# Reading an interface one change at a time: a minibinder for a DUF2505 protein

The target is a DUF2505 domain-containing protein from Mycobacterium, possibly a single domain of it: MSRSFDVLTESPASVEQIHAAFGREDYWLARIAAGAAETTLDSLDADADGTVIVRTTQRLGRQILPGPVAKFVPGEVKIVQTETWRPDGQRQVRGRVSVSASGGLGSGHAETWLAPTNGSGSQLRAVLQV

The starting design is an 84-residue minibinder with three helices: MKKKKLTKEQEKLLLEDILEDNKEIYEMVKKGEAKSVLEAFQKIFEKIKKRRKERYGQDPDMKEAILEFIFGTFIEQLIFIMKL

Here is the predicted structure of the unmutated complex.
Amino acid sequence: MSRSFDVLTESPASVEQIHAAFGREDYWLARIAAGAAETTLDSLDADADGTVIVRTTQRLGRQILPGPVAKFVPGEVKIVQTETWRPDGQRQVRGRVSVSASGGLGSGHAETWLAPTNGSGSQLRAVLQV
Amino acid sequence: MKKKKLTKEQEKLLLEDILEDNKEIYEMVKKGEAKSVLEAFQKIFEKIKKRRKERYGQDPDMKEAILEFIFGTFIEQLIFIMKL
Repeated sequence: MSRSFDVLTESPASVEQIHAAFGREDYWLARIAAGAAETTLDSLDADADGTVIVRTTQRLGRQILPGPVAKFVPGEVKIVQTETWRPDGQRQVRGRVSVSASGGLGSGHAETWLAPTNGSGSQLRAVLQV
Repeated sequence: MKKKKLTKEQEKLLLEDILEDNKEIYEMVKKGEAKSVLEAFQKIFEKIKKRRKERYGQDPDMKEAILEFIFGTFIEQLIFIMKL
């Protein structure tokens, strides 16, 4: 099955403020701490050209599923997420997110566009596909 | 099973349902009512299935519903970004 979501949201923070935060480890650790699942920051690579690549692993717990999925190998269900955020023109930042779930559960993808609003803030559009 | 294409209005409502379920799962773990996100999800899965069939004429399996949960968490992360 395939599903797609298109989301648009805004912030009073500027594109520059948000992009700068992506380069800081403490930002990603705060984002992780705000989530519900046990998550590790596997790597953070912030390049001088403004490209940020970040990888995280979420641990959802042990998989004991009934019916058609009961044949999961014992072990933890994990979600590996890789995000790339890079400058894409004047005051524009583009993101790509890939997620992969263990045990053949599937994968997904998102593209994002971070851009200034008419004021001093920003907007983020995301298109997600499973 | 039944794979019915949703209208754009229905897709927005489905996303709201997914985000509401994610919040319920989070609260269950935070309160100690489940030991893990997966346990919490498993506990409410039959409610999710029933609601999906009643509201949208769909019947997702566990695998599909986990993927939707994953995308709900990503949307929550995007909201976190915009709160900076």

The site spans a sheet of target strands, a helical stretch around Tyr27 and Arg31, and several loops. The binder meets it mainly through helix 3. Every structure and every effect on binding here comes from computation, not measurement. Each variant changes the binder and is compared with the best design so far.

## I66N + F80W

Problem: What do a polar residue and a larger ring do to helix 3?

Solution: The pair is expected to hurt. Ile66 packs against target Leu105, whereas polar Asn66 finds no lasting partner. Trp80 keeps the phenylalanine's target neighbors, so the lost hydrophobic contact is the likelier cause.

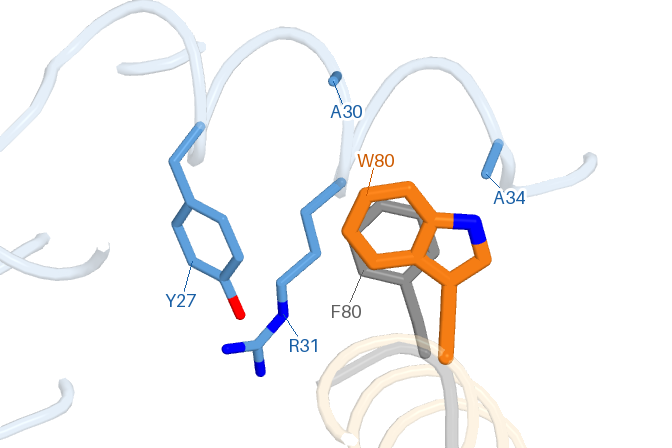
F80W beside target Tyr27, Ala30, Arg31 and Ala34, with the old side chain gray, the new one orange and target residues blue. These views use one predicted model apiece and draw its polar contacts as dashes; the text counts only contacts that most of the models share.

## E64L + M82F

Problem: How does helix 3 take a new leucine and a rigid ring?

Solution: Predicted binding is about the same. Leu64 reaches target Met1 and Arg3, where Glu64 had no steady contact. Phe82 retains target Ile18, Leu114 and Leu124 but loses methionine's backbone hydrogen bond to target Ser11. Gains and losses may cancel.

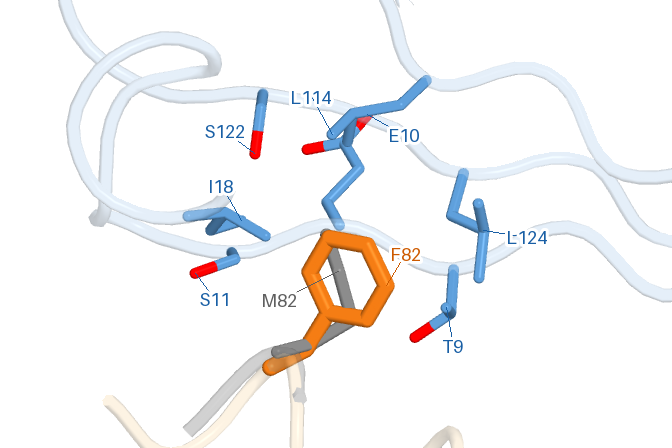
M82F with target Thr9, Ser11, Ile18, Leu114 and Leu124.

## F80W

Problem: What does the tryptophan do alone?

Solution: It is predicted to be tolerated, without a gain. Both rings lie against target Tyr27, Ala30, Arg31 and Ala34. This points to I66N as the costly half of the first variant.

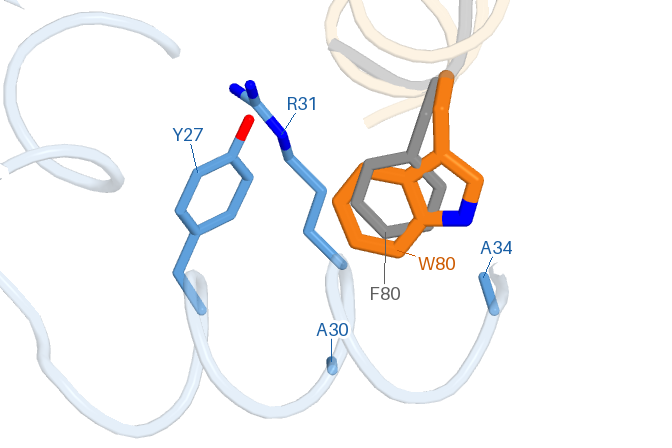
F80W with target Tyr27, Ala30, Arg31 and Ala34.

## F80Y

Problem: Does a hydroxyl on that ring matter?

Solution: No real difference is predicted. Tyr80 covers the same target patch as Phe80, and its hydroxyl finds no hydrogen bond there.

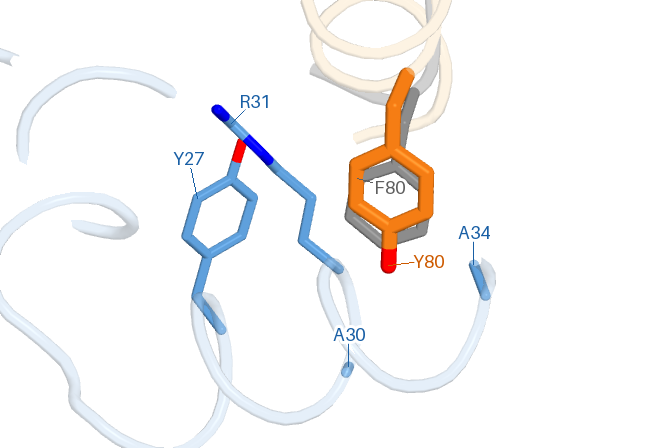
F80Y with target Tyr27, Ala30, Arg31 and Ala34.

## L38Q + K63M

Problem: What if helix 2 gains an amide and helix 3 loses a charge?

Solution: This variant is predicted to bind more weakly. Leu38 makes a backbone-to-backbone hydrogen bond with target Leu60 and packs on target Val77, and Gln38 does neither. Met63 keeps target Leu105 and adds target Val69, but drops lysine's hydrogen bond to the backbone of target Gly104. Either change could be responsible.

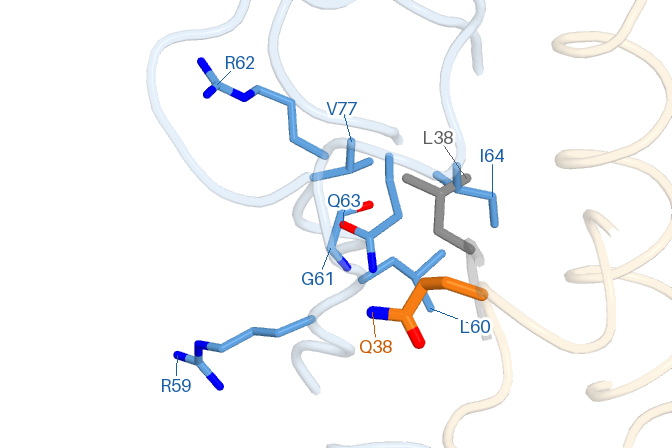
L38Q with target Leu60, Gly61, Gln63, Ile64 and Val77.

## L15V + S36N

Problem: How do a shorter side chain in helix 1 and a longer one in the following loop fare?

Solution: Together they are predicted to be neutral. Val15 still reaches target Phe5, as leucine did. Asn36 rests on target Leu60 and Gly61, which serine only grazed, while binder Leu14 loses target Arg3.

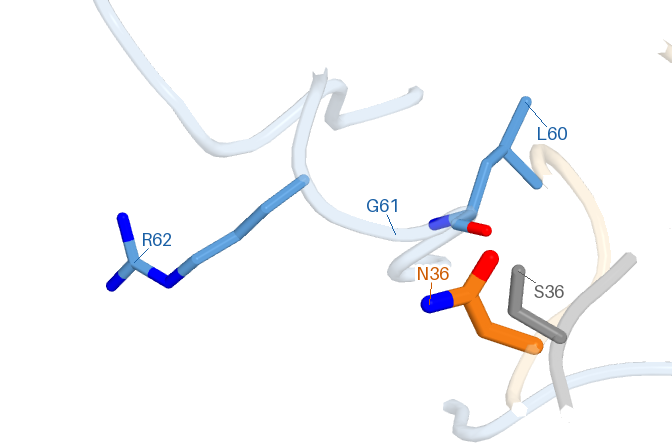
S36N with target Leu60, Gly61 and Arg62.

## E64A

Problem: Does helix 3 need this glutamate?

Solution: Removing it is predicted to be tolerated. Neither Glu64 nor Ala64 holds a steady target contact, so the charge probably contributes little.

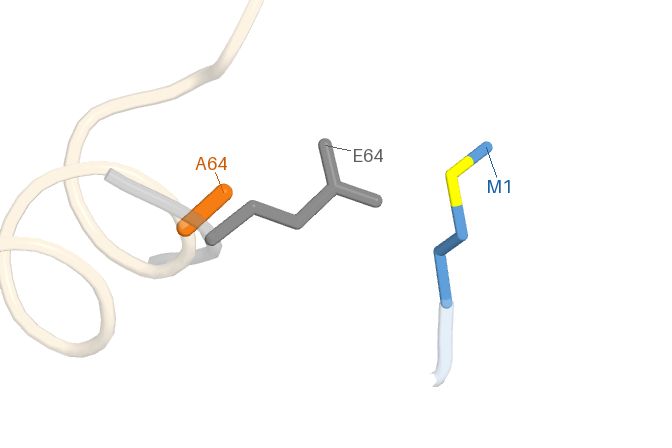
E64A with target Met1.

## V29W + Q58K

Problem: What comes of a bulky ring in helix 1 and a positive charge before helix 3?

Solution: The predicted effect is negligible. Trp29 covers target Ala36 and Ala37, where valine only brushed the former. Lys58 replaces glutamine's hydrogen bond to target Arg3 with a nearby like charge, which may offset the added packing.

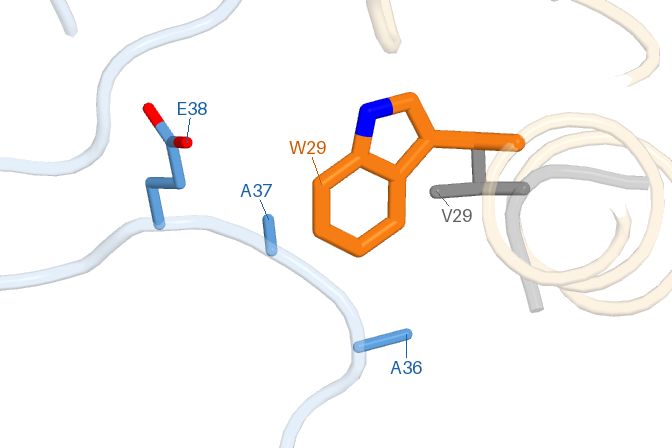
V29W with target Ala36, Ala37 and Glu38.

## E11M + F80N

Problem: What happens when helix 1 gains a methionine and helix 3 gives up a ring?

Solution: The exchange is predicted to be tolerated. Asn80 loses all of phenylalanine's contacts, but hydrophobic Met11 packs on target Phe5, which glutamate hardly reached. Binder Ile81 also gains a backbone hydrogen bond to target Tyr27. These additions may compensate for the ring.

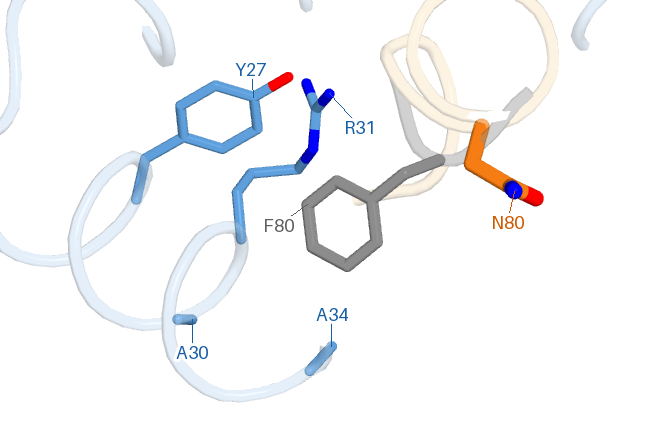
F80N with target Tyr27, Ala30, Arg31 and Ala34.

## I18R + V37R

Problem: How do arginines fare in helices 1 and 2?

Solution: They are predicted to be severely damaging, and no reliable bound arrangement emerges. Val37 had nestled against target Ala36, Ala37 and Leu60, with a backbone hydrogen bond to the last, while Ile18 only skimmed target Phe5. Long, charged side chains plausibly fit poorly in such nonpolar surroundings, though their separate effects are unknown.

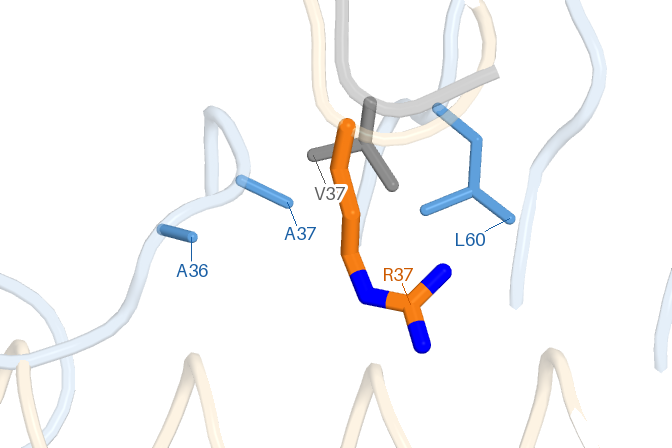
V37R, overlaid on the earlier design's pose, with target Ala36, Ala37 and Leu60.

## Q42Y + F74I

Problem: What if helix 2 gains a ring while helix 3 loses one?

Solution: The combination is predicted to be advantageous and becomes the best design so far. Tyr42 stays on target Leu65, giving up glutamine's hydrogen bond to the backbone of target Ile64. Ile74 keeps target Val97 and Leu128 and trades target Ala110 for Val99. Binder Phe71 and Leu78 also gain target Phe5 and Thr112, respectively. A smaller, branched residue may seat helix 3 better on the sheet, but neither change is tested alone.

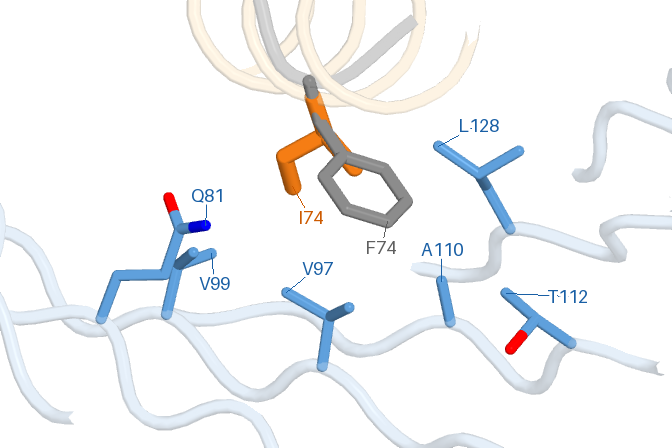
F74I with target Val97, Val99, Ala110 and Leu128.

## F80W

Problem: What does tryptophan do alongside Tyr42 and Ile74?

Solution: Here it is expected to help, and it is carried forward. Trp80 keeps target Tyr27, Ala30 and Arg31 but leaves Ala34, while binder Ile81 gains a backbone hydrogen bond to target Tyr27. That bond also appeared with E11M + F80N without a net gain, so it is at most a partial explanation. A change that is neutral in one design can matter in another.

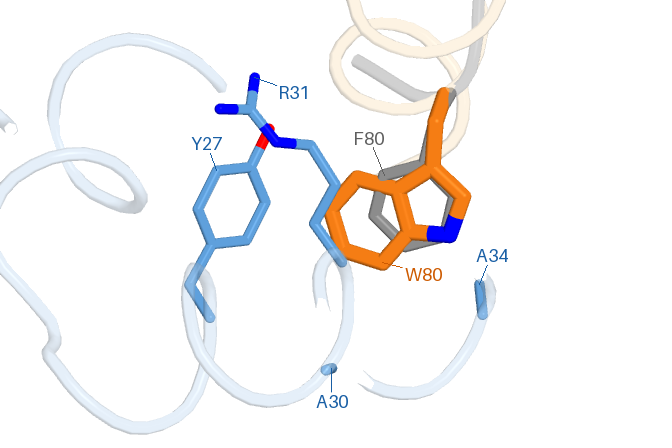
F80W with target Tyr27, Ala30, Arg31 and Ala34.

## Q77R

Problem: Does arginine suit the middle of the binder's helix 3?

Solution: Weaker binding is predicted. Gln77 packs on target Arg31 and hydrogen-bonds to target Gln81. Arg77 loses that bond, though it forms others with target Thr56 and, through backbone, Arg31. Binder Leu38 and Ile70 lose target Gly61 and Ile79, respectively. The longer, positive side chain may sit awkwardly beside a target arginine and disturb packing elsewhere.

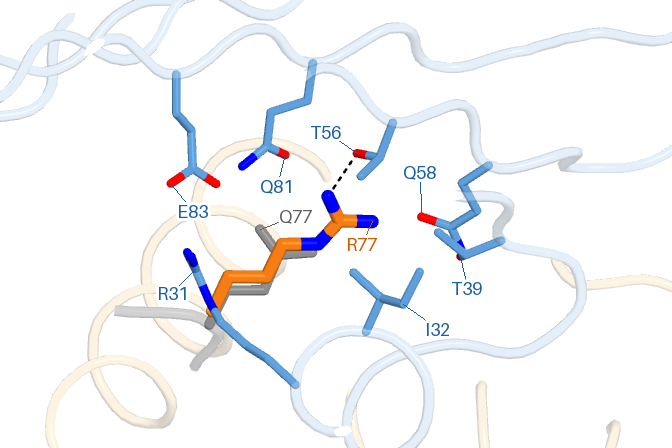
Q77R with target Arg31, Thr56, Gln58, Gln81 and Glu83.

## E39L

Problem: What does another leucine bring to helix 2?

Solution: Predicted binding hardly moves. Glu39 only grazes target Gln63, while Leu39 packs on target Ile64. This peripheral contact seems to add little, and the change is not kept.

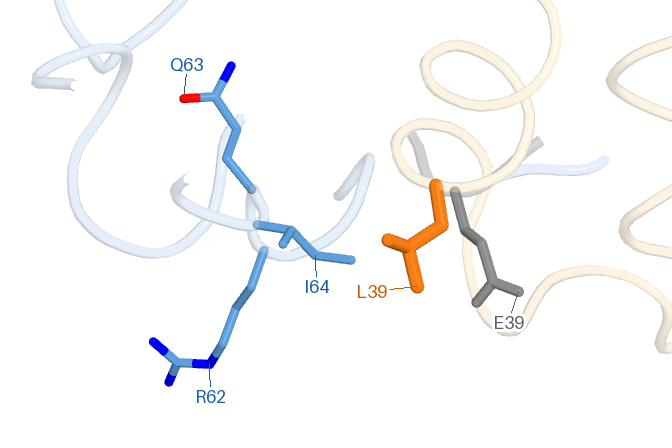
E39L with target Arg62, Gln63 and Ile64.

## F71A + I81M

Problem: How does helix 3 respond to one much smaller and one more flexible side chain?

Solution: This variant is predicted to bind more tightly, and both changes are kept. Ala71 retains target Phe5, Leu128 and Val130, losing only Gln129. Met81 keeps target Phe22, Tyr27 and Trp85 and exchanges Leu124 for Trp28 and Arg31. Binder Ile75 newly reaches target Phe5, and binder Ile79 reaches target Thr9. Alanine may let the helix settle closer while methionine molds to the aromatic pocket, but the credit cannot be divided.

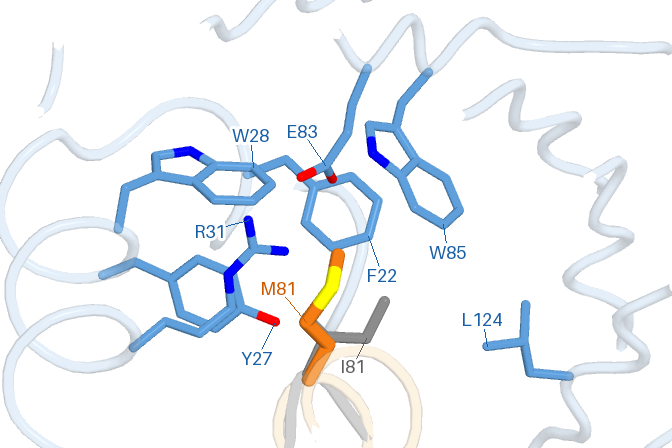
I81M with target Phe22, Tyr27, Trp28, Arg31, Trp85 and Leu124.

## L38F + E68Q

Problem: What follows from a ring in helix 2 and a neutralized acid in helix 3?

Solution: The pair is expected to hurt badly, and the binder shifts on the target. Phe38 touches only target Ala36, abandoning leucine's packing and backbone bond at target Leu60. Gln68 loses glutamate's salt bridge to target Arg3. Two likely anchors disappear together, so neither can be singled out.

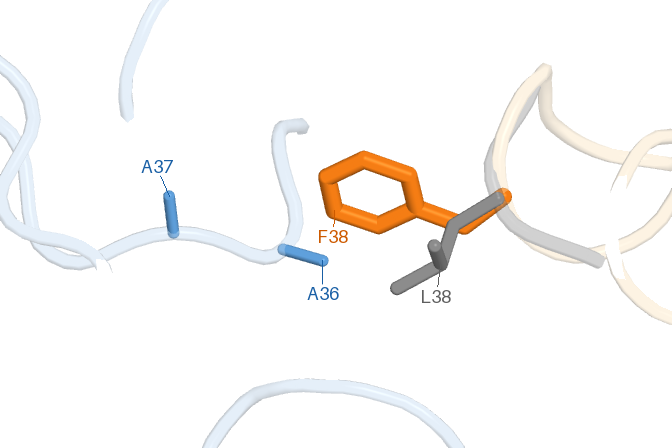
L38F, with the old binder overlaid on the new pose, beside target Ala36 and Ala37.

## S36N

Problem: What does this loop asparagine do alone?

Solution: It is predicted to be tolerated but brings no gain. Asn36 again lies more fully on target Leu60 and Gly61 than serine does, while binder Lys63 loses its hydrogen bond to target Gly104.

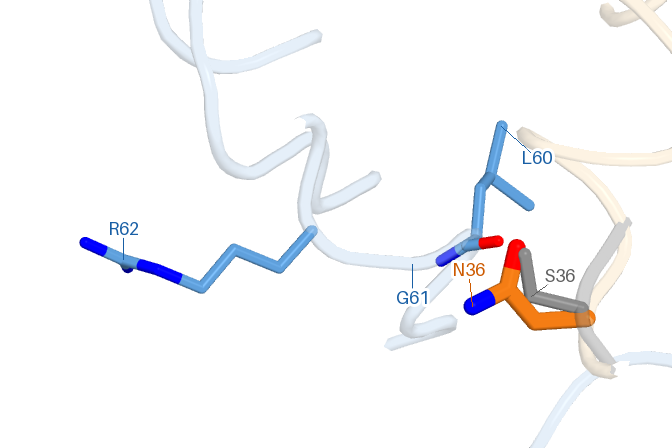
S36N with target Leu60, Gly61 and Arg62.

## K3R + S36N

Problem: What if an arginine near the binder's N-terminus joins that asparagine?

Solution: The prediction is essentially unchanged. Asn36 packs as before. Binder Arg3 moves lysine's hydrogen bond from the backbone of target Ser2 to that of Met1, and still puts a positive charge near the target's own Arg3.

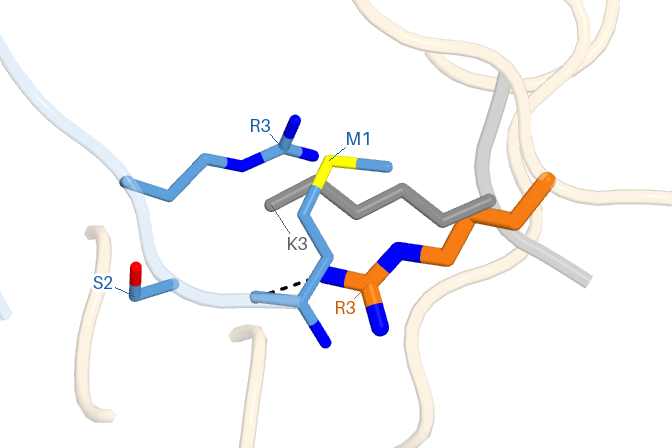
K3R with target Met1, Ser2 and Arg3.

## K30R

Problem: Does swapping positive residues matter in helix 1?

Solution: No effect is expected. Neither lysine nor arginine engages the target steadily here, and Lys30 stays.

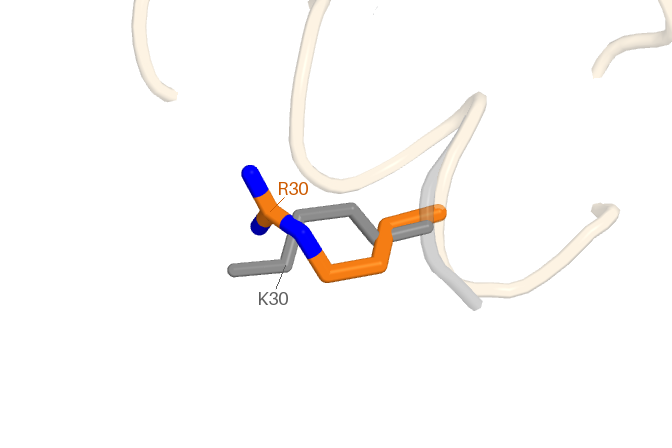
K30R, with no target residue close enough to be drawn.

## The final design

The best design overall carries Q42Y + F71A + F74I + F80W + I81M. It is predicted to bind far more tightly than the start, with a confidently modelled interface.

Its sequence is: MKKKKLTKEQEKLLLEDILEDNKEIYEMVKKGEAKSVLEAFYKIFEKIKKRRKERYGQDPDMKEAILEFIAGTIIEQLIWMMKL

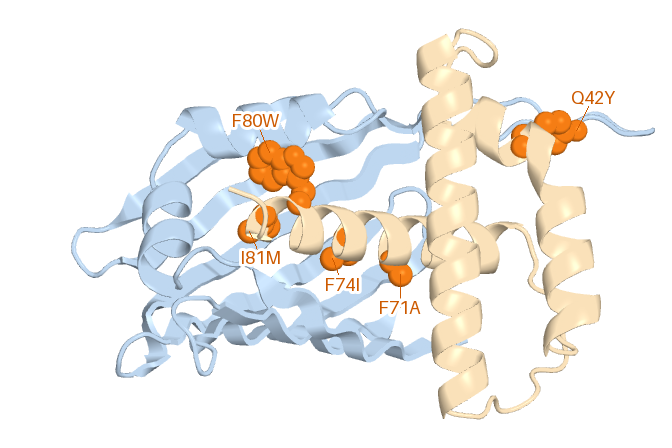
The final complex, with the target pale blue, the binder pale orange and side chains that differ from the start as orange spheres.

## What this target wants

The predictions favor a closely fitting hydrophobic face on helix 3. Binder Ala71, Ile74, Ile75 and Leu78 meet the target's sheet, where small or aliphatic side chains appear to serve well. Farther along, Trp80 covers the target's helix at Tyr27 and Arg31, Met81 fills the aromatic pocket around target Trp28 and Trp85, and Met82 lies among target Ile18, Leu114 and Leu124. Position 66 seems to need a hydrophobic residue.

On helix 2, the predictions favor compact, nonpolar Val37 and Leu38, with their backbone bonds to target Leu60, and accommodate Tyr42 against target Leu65. The polar partners worth keeping are binder Glu68 for target Arg3 and neutral binder Gln77 for target Gln81.

They disfavor arginine at binder position 77, arginines at 18 and 37 together, and the pairs that replace Leu38 with a polar or aromatic residue. Changes at the binder's rim, such as positions 30, 36, 39 and 64, make little predicted difference.